Large ribosomal subunit protein uL10 from Corynebacterium glutamicum poses a problem of mixed chemistry. The site combines exposed hydrophobic side chains, charged helices and polar loops, so a binder must cover nonpolar surface while compensating the polar groups it takes out of water.

Target sequence: MANPRNEAALAELKARFAETDTVVLTEYRGLTVAQTTELRKALGFDVQYSVAKNTLVKIAANEAGIEGLDDLLTGPTAVAFIKGEAVDTAKVLKKFGEENKAFVVKGGYMDGNALTAEQVNAIAELDNRETTLAKLAGAMKGSLAKAAGLFNAPASQVARLAVALQDKKDA

Starting minibinder, 83 residues: PSQRELRDRFVAGLREVAEEDDDLAALLEANEREIESLTTIEGVFDYLVEALDEVDEGDQELGWMLMTLVWDVYQRVEIEAAQ

Structure prediction before any mutation:
């Protein structure tokens, strides 16, 4: 008979994956319950930060049609299910990892695309420029759609493009 | 709502979850005296974090899984109160 805790945890994970288009996977080995609670408070109500067994996360993600996470599901893993602003969450996770060496961002998933840890960290760095560009694109939507097609780009491609543009300007 | 009302909703929510989770039920029973003496949601929550750090020392996976349940109830109560 399946473990009742595993059945309940799996059902909860399936619900979270169904509600959420953006997730970040983290490793928290060596953190106390108090430290992870501090993180949950910093993430706020728009982020569900769930510790779950890797086998259950694999099942729930697979049933939601999410690919590319299996290699990240090694060691103690917690999943941040992000309903709010991904940039704000990425900043919180990055800052927490700077303050707590045991905490590591492993990668994620956004809008149909698996993300590397580097790509998640890049989202944290793009908050002011990417937010400004998104606001301008909203106001200038027709012009950007005609010129560059950025309106239809996946979030990971937009993050990479913004980093490349930043590098050119700094050169 | 008052802190006492939030505290009462939080404890009631935990007991509801504990009906289907024996480990959470055991946690609440072992700490019943202290929980009943606390009159604010933050007081109960902070106390349970301390209790779960002790569980974490003996069984890290159990401590982390129970904290997820406790946090989910806490968050639900706070969100509903903001409506």
């Amino acid at each position: 008979m399946a473990n009742p805790r595993n059945e309940a945890a799996l059902a909860e994970l399936k619900a979270r994956f169904a509600e959420t288009d953006t997730v970040v996977l983290t490793e928290y080995r060596g953190l106390t319950v108090a430290q992870t609670t501090e993180l949950r408070k910093a993430l706020g109500f728009d982020v569900q930060y769930s510790v779950a067994k890797n086998t259950l996360v694999k099942i729930a993600a697979n049933e939601a049609g999410i690919e590319g996470l299996d290699d990240l599901l090694t060691g103690p893993t917690a999943v941040a299910f992000i309903k709010g602003e991904a940039v704000d969450t990425a900043k919180v996770l990055k800052k927490f990892g700077e303050e707590n060496k045991a905490f590591v961002v492993k990668g994620g998933y956004m809008d149909g695309n698996a993300l590397t840890a580097e790509q998640v960290n890049a989202i944290a760095e793009l908050d002011n420029r990417e937010t400004t560009l998104a606001k301008l694109a909203g106001a200038m939507k027709g012009s950007l759609a005609k010129a560059a097609g950025l309106f239809n780009a996946p979030a990971s491609q937009v993050a990479r493009l913004a980093v490349a543009l930043q590098d050119k300007k700094d050169a | 709502p008052s802190q006492r009302e939030l505290r009462d909703r939080f404890v009631a929510g935990l007991r509801e979850v504990a009906e289907e989770d024996d480990d959470l039920a055991a946690l609440l029973e072992a700490n019943e005296r202290e929980i009943e003496s606390l009159t604010t949601i933050e007081g109960v929550f902070d106390y349970l974090v301390e209790a779960l750090d002790e569980v974490d020392e003996g069984d890290q996976e159990l401590g982390w899984m129970l904290m997820t349940l406790v946090w989910d109830v806490y968050q639900r109560v706070e969100i509903e109160a903001a409506q």

All structures and outcomes here are computed from predicted complexes and their interfaces, not measured. Each design is compared with the parent sequence, the best one up to that point.

## Design 1: Phe45Glu, Asp53Leu, Leu62Lys

Together, Phe45Glu, Asp53Leu and Leu62Lys give a poorer predicted binder. In the parent, binder Phe45 rests against target Thr37 and Lys41, Asp53 hydrogen-bonds to the target backbone at Val33 and Ala34, and Leu62 grazes target Arg5. The variant cannot be placed reliably. Lost packing and hydrogen bonding are plausible causes, but no substitution can be singled out.

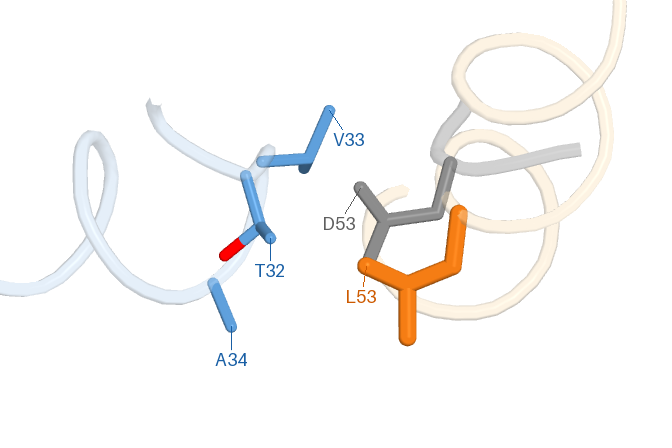
Asp53Leu beside target Thr32, Val33 and Ala34, with the old side chain gray, the new one orange and target residues blue. These views use one predicted model apiece and draw its polar contacts as dashes; the discussion ignores those that don't recur across predictions.

## Design 2: Val49Glu, Met67His, Thr68Ile

With Val49Glu, Met67His and Thr68Ile, the modelled interaction gets weaker. Binder Val49 and Met67 originally cover target Val33, Ala34 and Thr37, while Thr68 hydrogen-bonds to target Arg40. The new arrangement is uncertain, and the cost could come from making nonpolar contacts polar, removing the hydroxyl, or both.

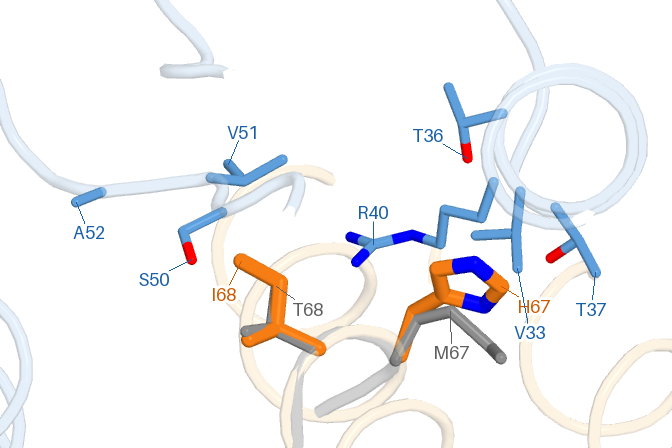
Thr68Ile and Met67His, overlaid on the parent's pose, near target Val33, Thr37 and Arg40.

## Design 3: Glu61Arg

Glu61Arg makes the design less likely to bind, by the model. The glutamate only brushes target Lys53, yet reversing its charge leaves no dependable binding geometry. Repulsion between arginine and that lysine is a reasonable inference.

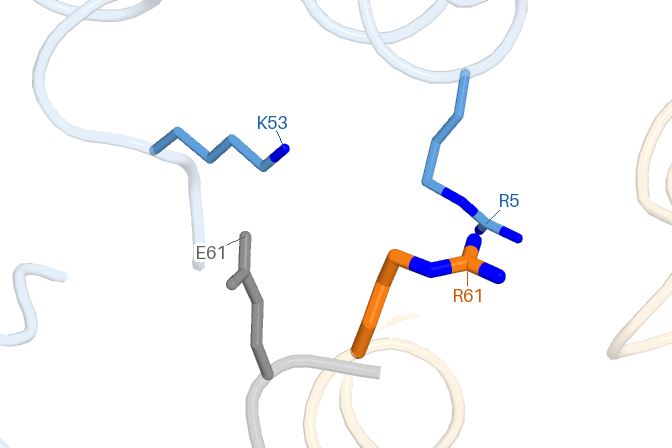
Glu61Arg, overlaid on the parent's pose, with target Arg5 and Lys53.

## Design 4: Trp71Glu

Trp71Glu weakens the modelled interaction. The tryptophan lies against target Arg40 and Lys41. Glutamate would complement their charges, but no reliable complex emerges, suggesting that their long side chains are better served by a broad aromatic face.

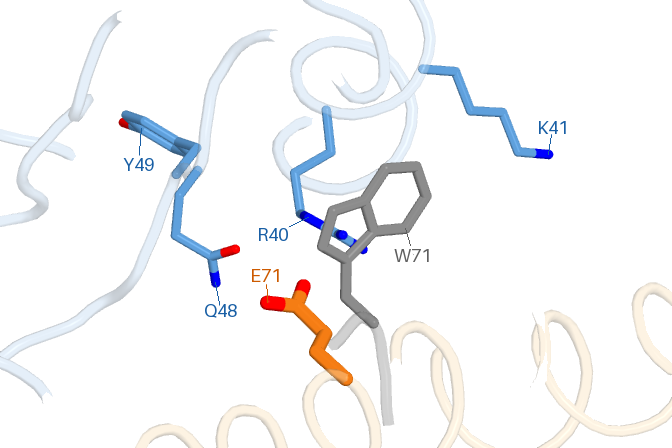
Trp71Glu beside target Arg40, Lys41, Gln48 and Tyr49.

## Design 5: Asp56Met

The Asp56Met design is a poorer predicted binder. Aspartate contacts target Val33, and methionine might seem a natural partner for valine, but its placement is unresolved. There may be too little room for a longer nonpolar side chain.

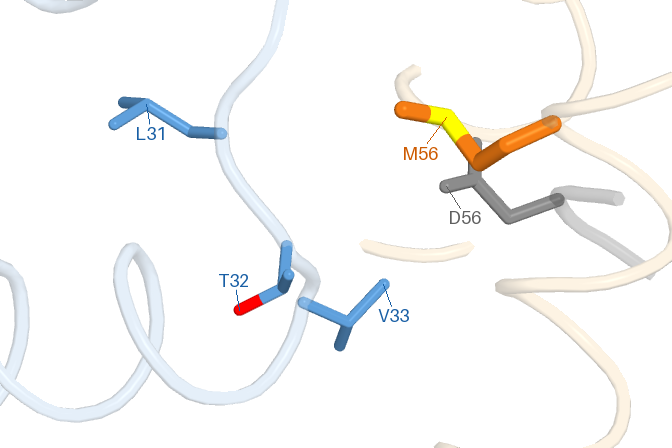
Asp56Met near target Leu31, Thr32 and Val33.

## Design 6: Gln75Leu

Gln75Leu lowers the predicted likelihood of binding. Glutamine both leans on target Phe45 and hydrogen-bonds to its backbone. Leucine can offer only the packing, which may be why the model finds no convincing fit.

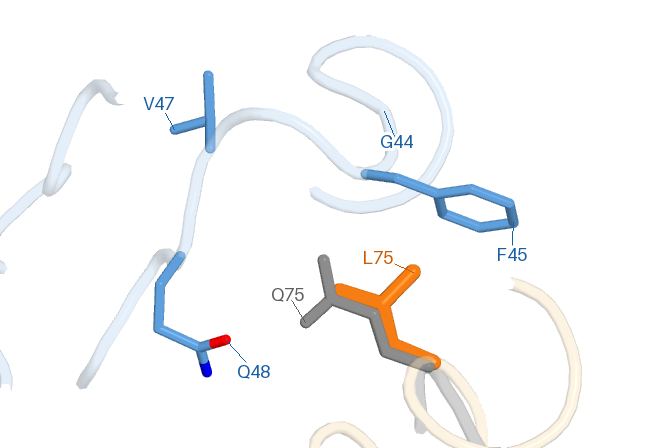
Gln75Leu, overlaid on the parent's pose, near target Phe45, Val47 and Gln48.

## Design 7: Asp72Leu

After Asp72Leu, the modelled interaction is weaker. The aspartate sits near the like charge of target Glu12 but also hydrogen-bonds to target Gln48. Leucine removes both features, and the docking becomes uncertain. The polar contact may be worth more than relief from repulsion.

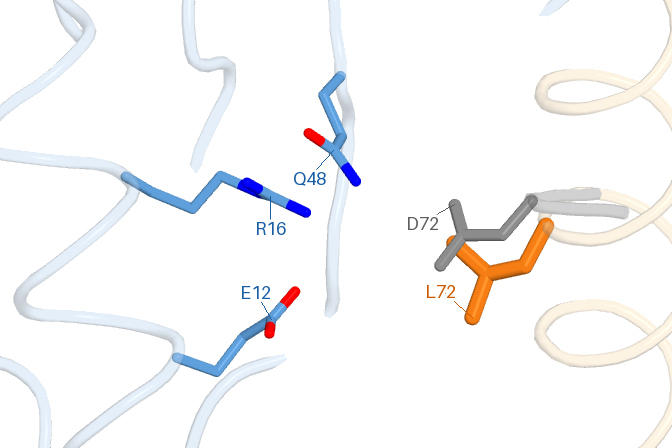
Asp72Leu with target Glu12, Arg16 and Gln48.

## Design 8: Thr68Phe

Thr68Phe yields a poorer predicted binder. The small side chain that hydrogen-bonds to target Arg40 gives way to a ring with no hydroxyl. Without a trustworthy structure, the lost bond and crowding both remain possible explanations.

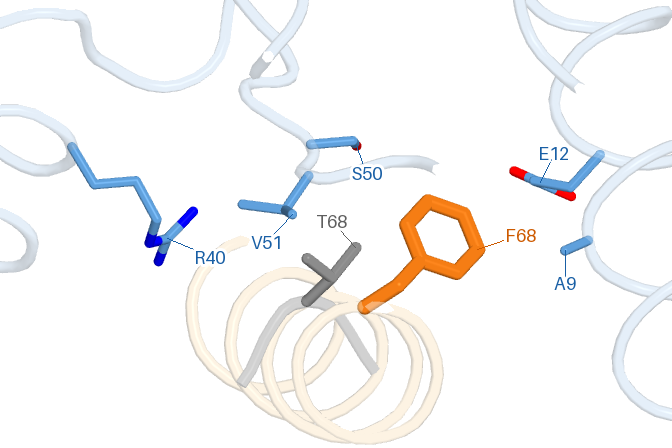
Thr68Phe near target Arg40, Ser50 and Val51.

## Design 9: Trp64Tyr

Trp64Tyr leaves predicted binding about the same and is not kept. Tryptophan contacts target Tyr28, Val51 and Pro76. Tyrosine trades the Pro76 contact for Leu31 and hydrogen-bonds to the target backbone at Tyr28 and Leu31. The new bonds may simply offset the smaller ring surface.

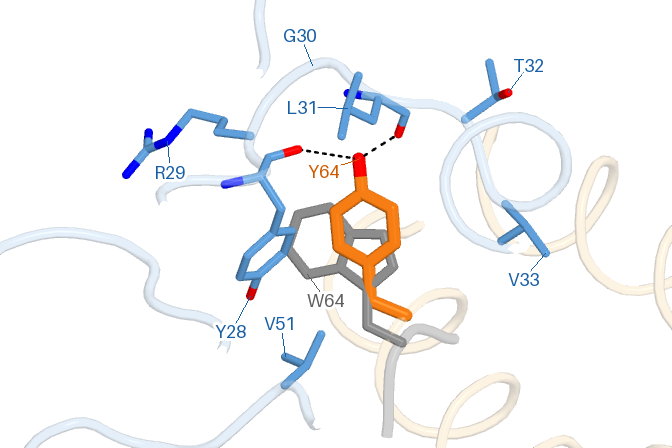
Trp64Tyr beside target Tyr28, Leu31 and Val51.

## Design 10: Thr68Tyr

With Thr68Tyr, the model considers binding less likely. Tyrosine has a hydroxyl but holds it much farther out than threonine, probably too far to reproduce the bond to target Arg40. The predicted complex is too uncertain to confirm this.

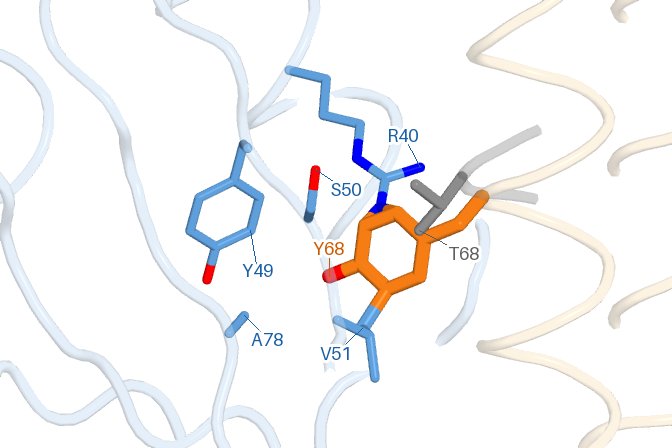
Thr68Tyr near target Arg40, Tyr49, Ser50 and Val51.

## Design 11: Asp23Glu

Asp23Glu makes little difference to the modelled interaction, so the parent sequence stands. Either residue lies against target Arg5 and forms a salt bridge with it. The flexible arginine apparently accommodates both lengths.

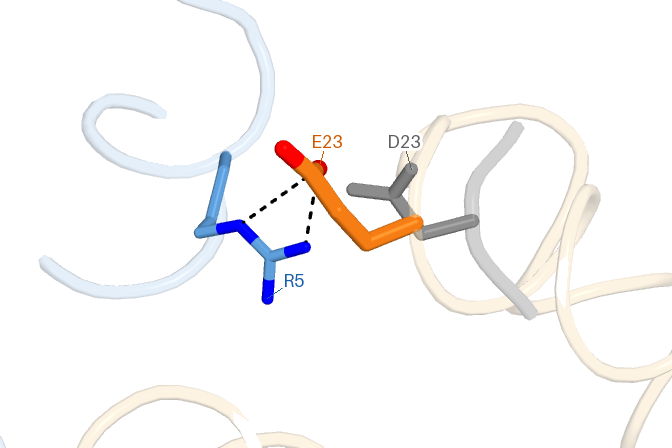
Asp23Glu beside target Arg5.

## Design 12: Glu61Met

The Glu61Met design is a comparable predicted binder and is not carried forward. A marginal contact with target Lys53 is exchanged for packing against target Val51. Set beside Glu61Arg, this suggests that negative charge is dispensable here, whereas positive charge is unwelcome.

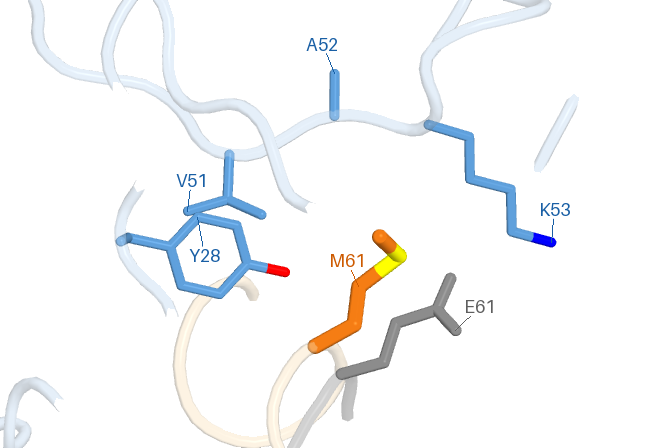
Glu61Met with target Tyr28, Val51, Ala52 and Lys53.

## Design 13: Asp56Leu

Asp56Leu produces a weaker modelled interaction. As with methionine, replacing the aspartate next to target Val33 leaves the binder without a well-defined position. Hydrophobic bulk seems to suit this spot poorly, whether linear or branched.

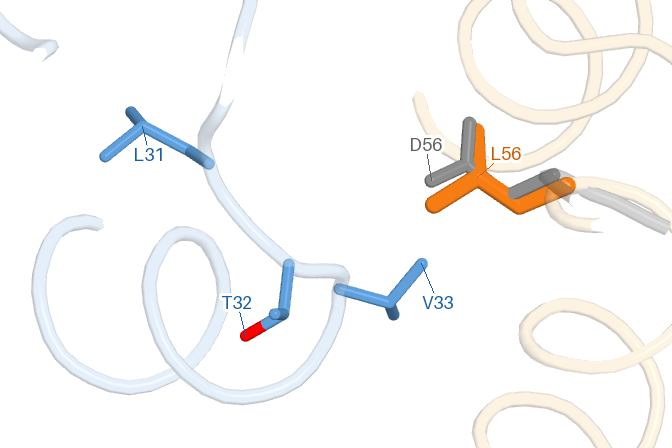
Asp56Leu near target Leu31, Thr32 and Val33.

## Design 14: Thr68Trp

The Thr68Trp design is less likely to bind, by the model. The hydroxyl that engages target Arg40 is gone, and no credible fit is found. Phenylalanine, tyrosine and tryptophan all fare worse than threonine, pointing to a confined space suited to a small polar residue.

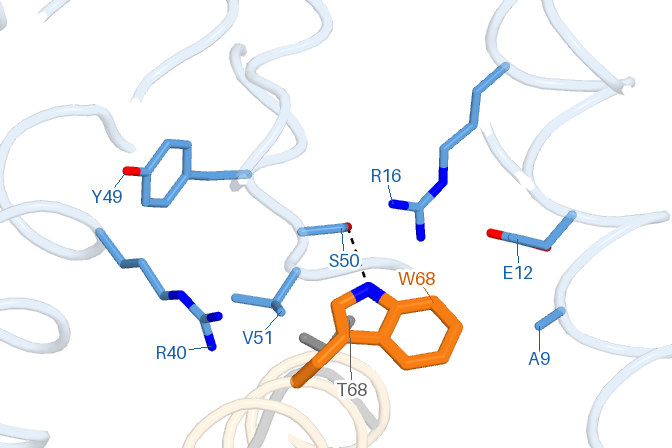
Thr68Trp near target Glu12, Arg40, Ser50 and Val51.

## Design 15: Glu78Met

Glu78Met gives a better predicted binder, which becomes the parent sequence. Both side chains touch target Phe45, but methionine's flexible, nonpolar chain probably suits the ring better than a carboxylate does. Elsewhere, binder Asp56 gains a hydrogen bond to the backbone of target Val33, which may also contribute.

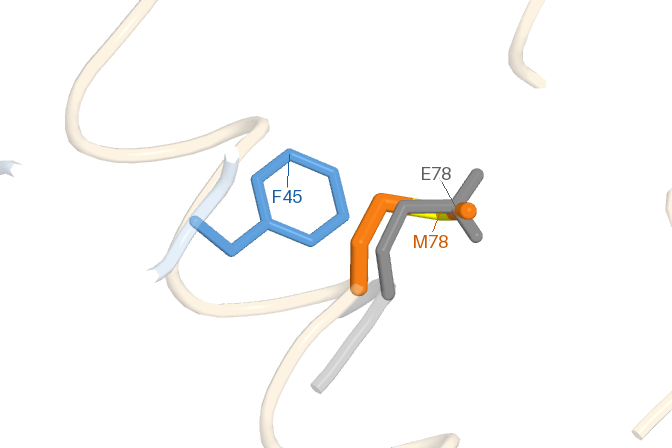
Glu78Met beside target Phe45.

## Design 16: Trp64Gln

With Trp64Gln, the modelled interaction gets far stronger, and the substitution is kept. In the current parent, tryptophan contacts target Tyr28, Arg29 and Val51 and hydrogen-bonds to the Leu31 backbone. Glutamine nestles among target Tyr28, Val33, Thr36 and Val51, hydrogen-bonding to Thr36 and to the backbone of Leu31 and Thr32. Its slim amide both donates and accepts hydrogen bonds, and so probably satisfies this junction of loop and helix better than an indole can.

Binder Gln60 also gains packing and a backbone hydrogen bond at target Tyr28, and binder Met65 reaches target Lys53, while binder Gln75 loses a bond to the backbone of target Val47.

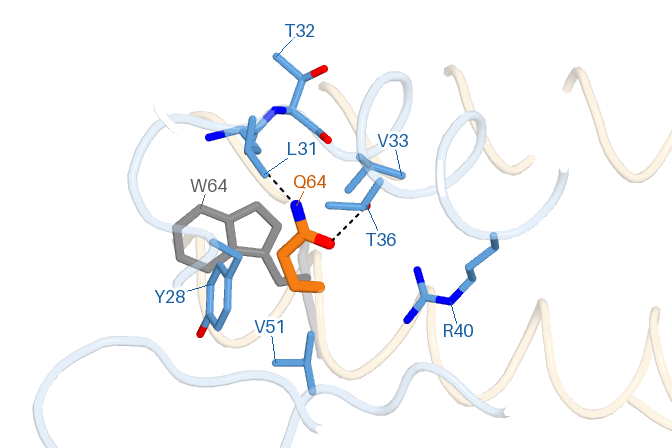
Trp64Gln among target Tyr28, Leu31, Thr32, Val33, Thr36 and Val51.

## Design 17: Gln64Leu

Gln64Leu makes a far poorer predicted binder, so glutamine stays. Leucine still touches target Tyr28, Val33, Thr36 and Val51 but cannot hydrogen-bond to Leu31, Thr32 or Thr36. Because size is similar and the packing partners are unchanged, the comparison strongly suggests that glutamine's advantage lies in its hydrogen bonds.

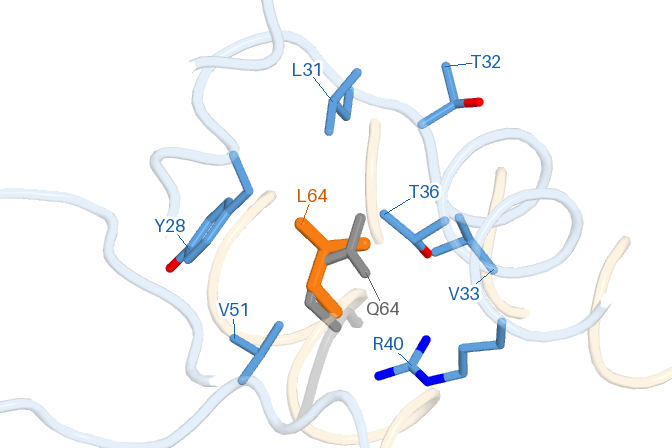
Gln64Leu among target Tyr28, Leu31, Thr32, Val33, Thr36 and Val51.

## Design 18: Asp56Ala, Gln60Glu, Ile79Gln

Combining Asp56Ala, Gln60Glu and Ile79Gln strengthens the modelled interaction, and all are kept. Ala56 gives up the backbone hydrogen bond to target Val33 and now only skims that residue. Glu60 stays against target Tyr28, adds contact with Arg29, and bonds to the backbone of Gly30 instead of Tyr28 and Leu31. Gln79, like isoleucine, rests on target Phe45.

Binder Val49 and Asp53 gain packing with target Val33 and Thr32, respectively. A smaller residue 56 may let the helix settle closer, and an acidic residue 60 may complement target Arg29, but the contributions cannot be separated.

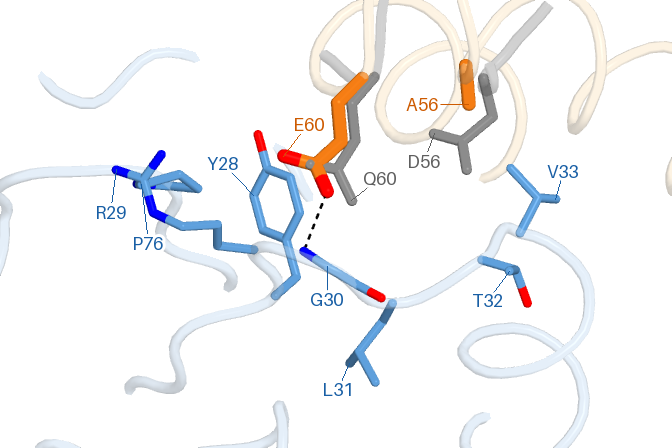
Gln60Glu and Asp56Ala near target Tyr28, Arg29, Gly30 and Val33.

## The resulting sequence

Design 18 is the best overall and a far better predicted binder than the start, with a confidently modelled interface. It carries Asp56Ala, Gln60Glu, Trp64Gln, Glu78Met and Ile79Gln.

Final sequence: PSQRELRDRFVAGLREVAEEDDDLAALLEANEREIESLTTIEGVFDYLVEALDEVAEGDEELGQMLMTLVWDVYQRVMQEAAQ

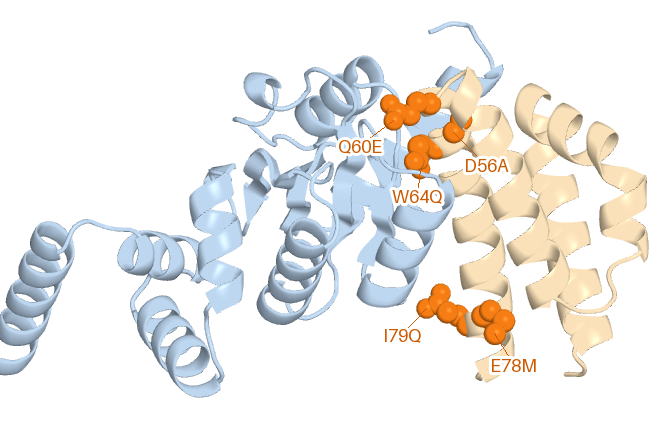
The final complex, with the target pale blue, the binder pale orange and side chains that differ from the start as orange spheres.

## What this target wants

The predictions favor compact polar side chains at the center of the interface. The clearest case is binder Gln64, which bonds to target Thr36 and the backbone of Leu31 and Thr32. Along the same helix, binder Thr68, Asp72 and Gln75 hydrogen-bond to target Arg40, Gln48 and the Phe45 backbone, respectively. Binder Asp53 and Glu60 also engage the target backbone, although neither position is tested alone.

Nonpolar contacts surround these bonds: binder Val49, Leu52 and Met67 around target Val33, Trp71 across target Arg40 and Lys41, and Met78 on target Phe45. Acidic residues at binder positions 21 and 23 pair with target Arg5.

In the binder, the predictions disfavor aromatic rings at 68, hydrophobic bulk at 56, arginine at 61, glutamate at 71, and leucine in place of the hydrogen-bonding residues at 64, 72 and 75.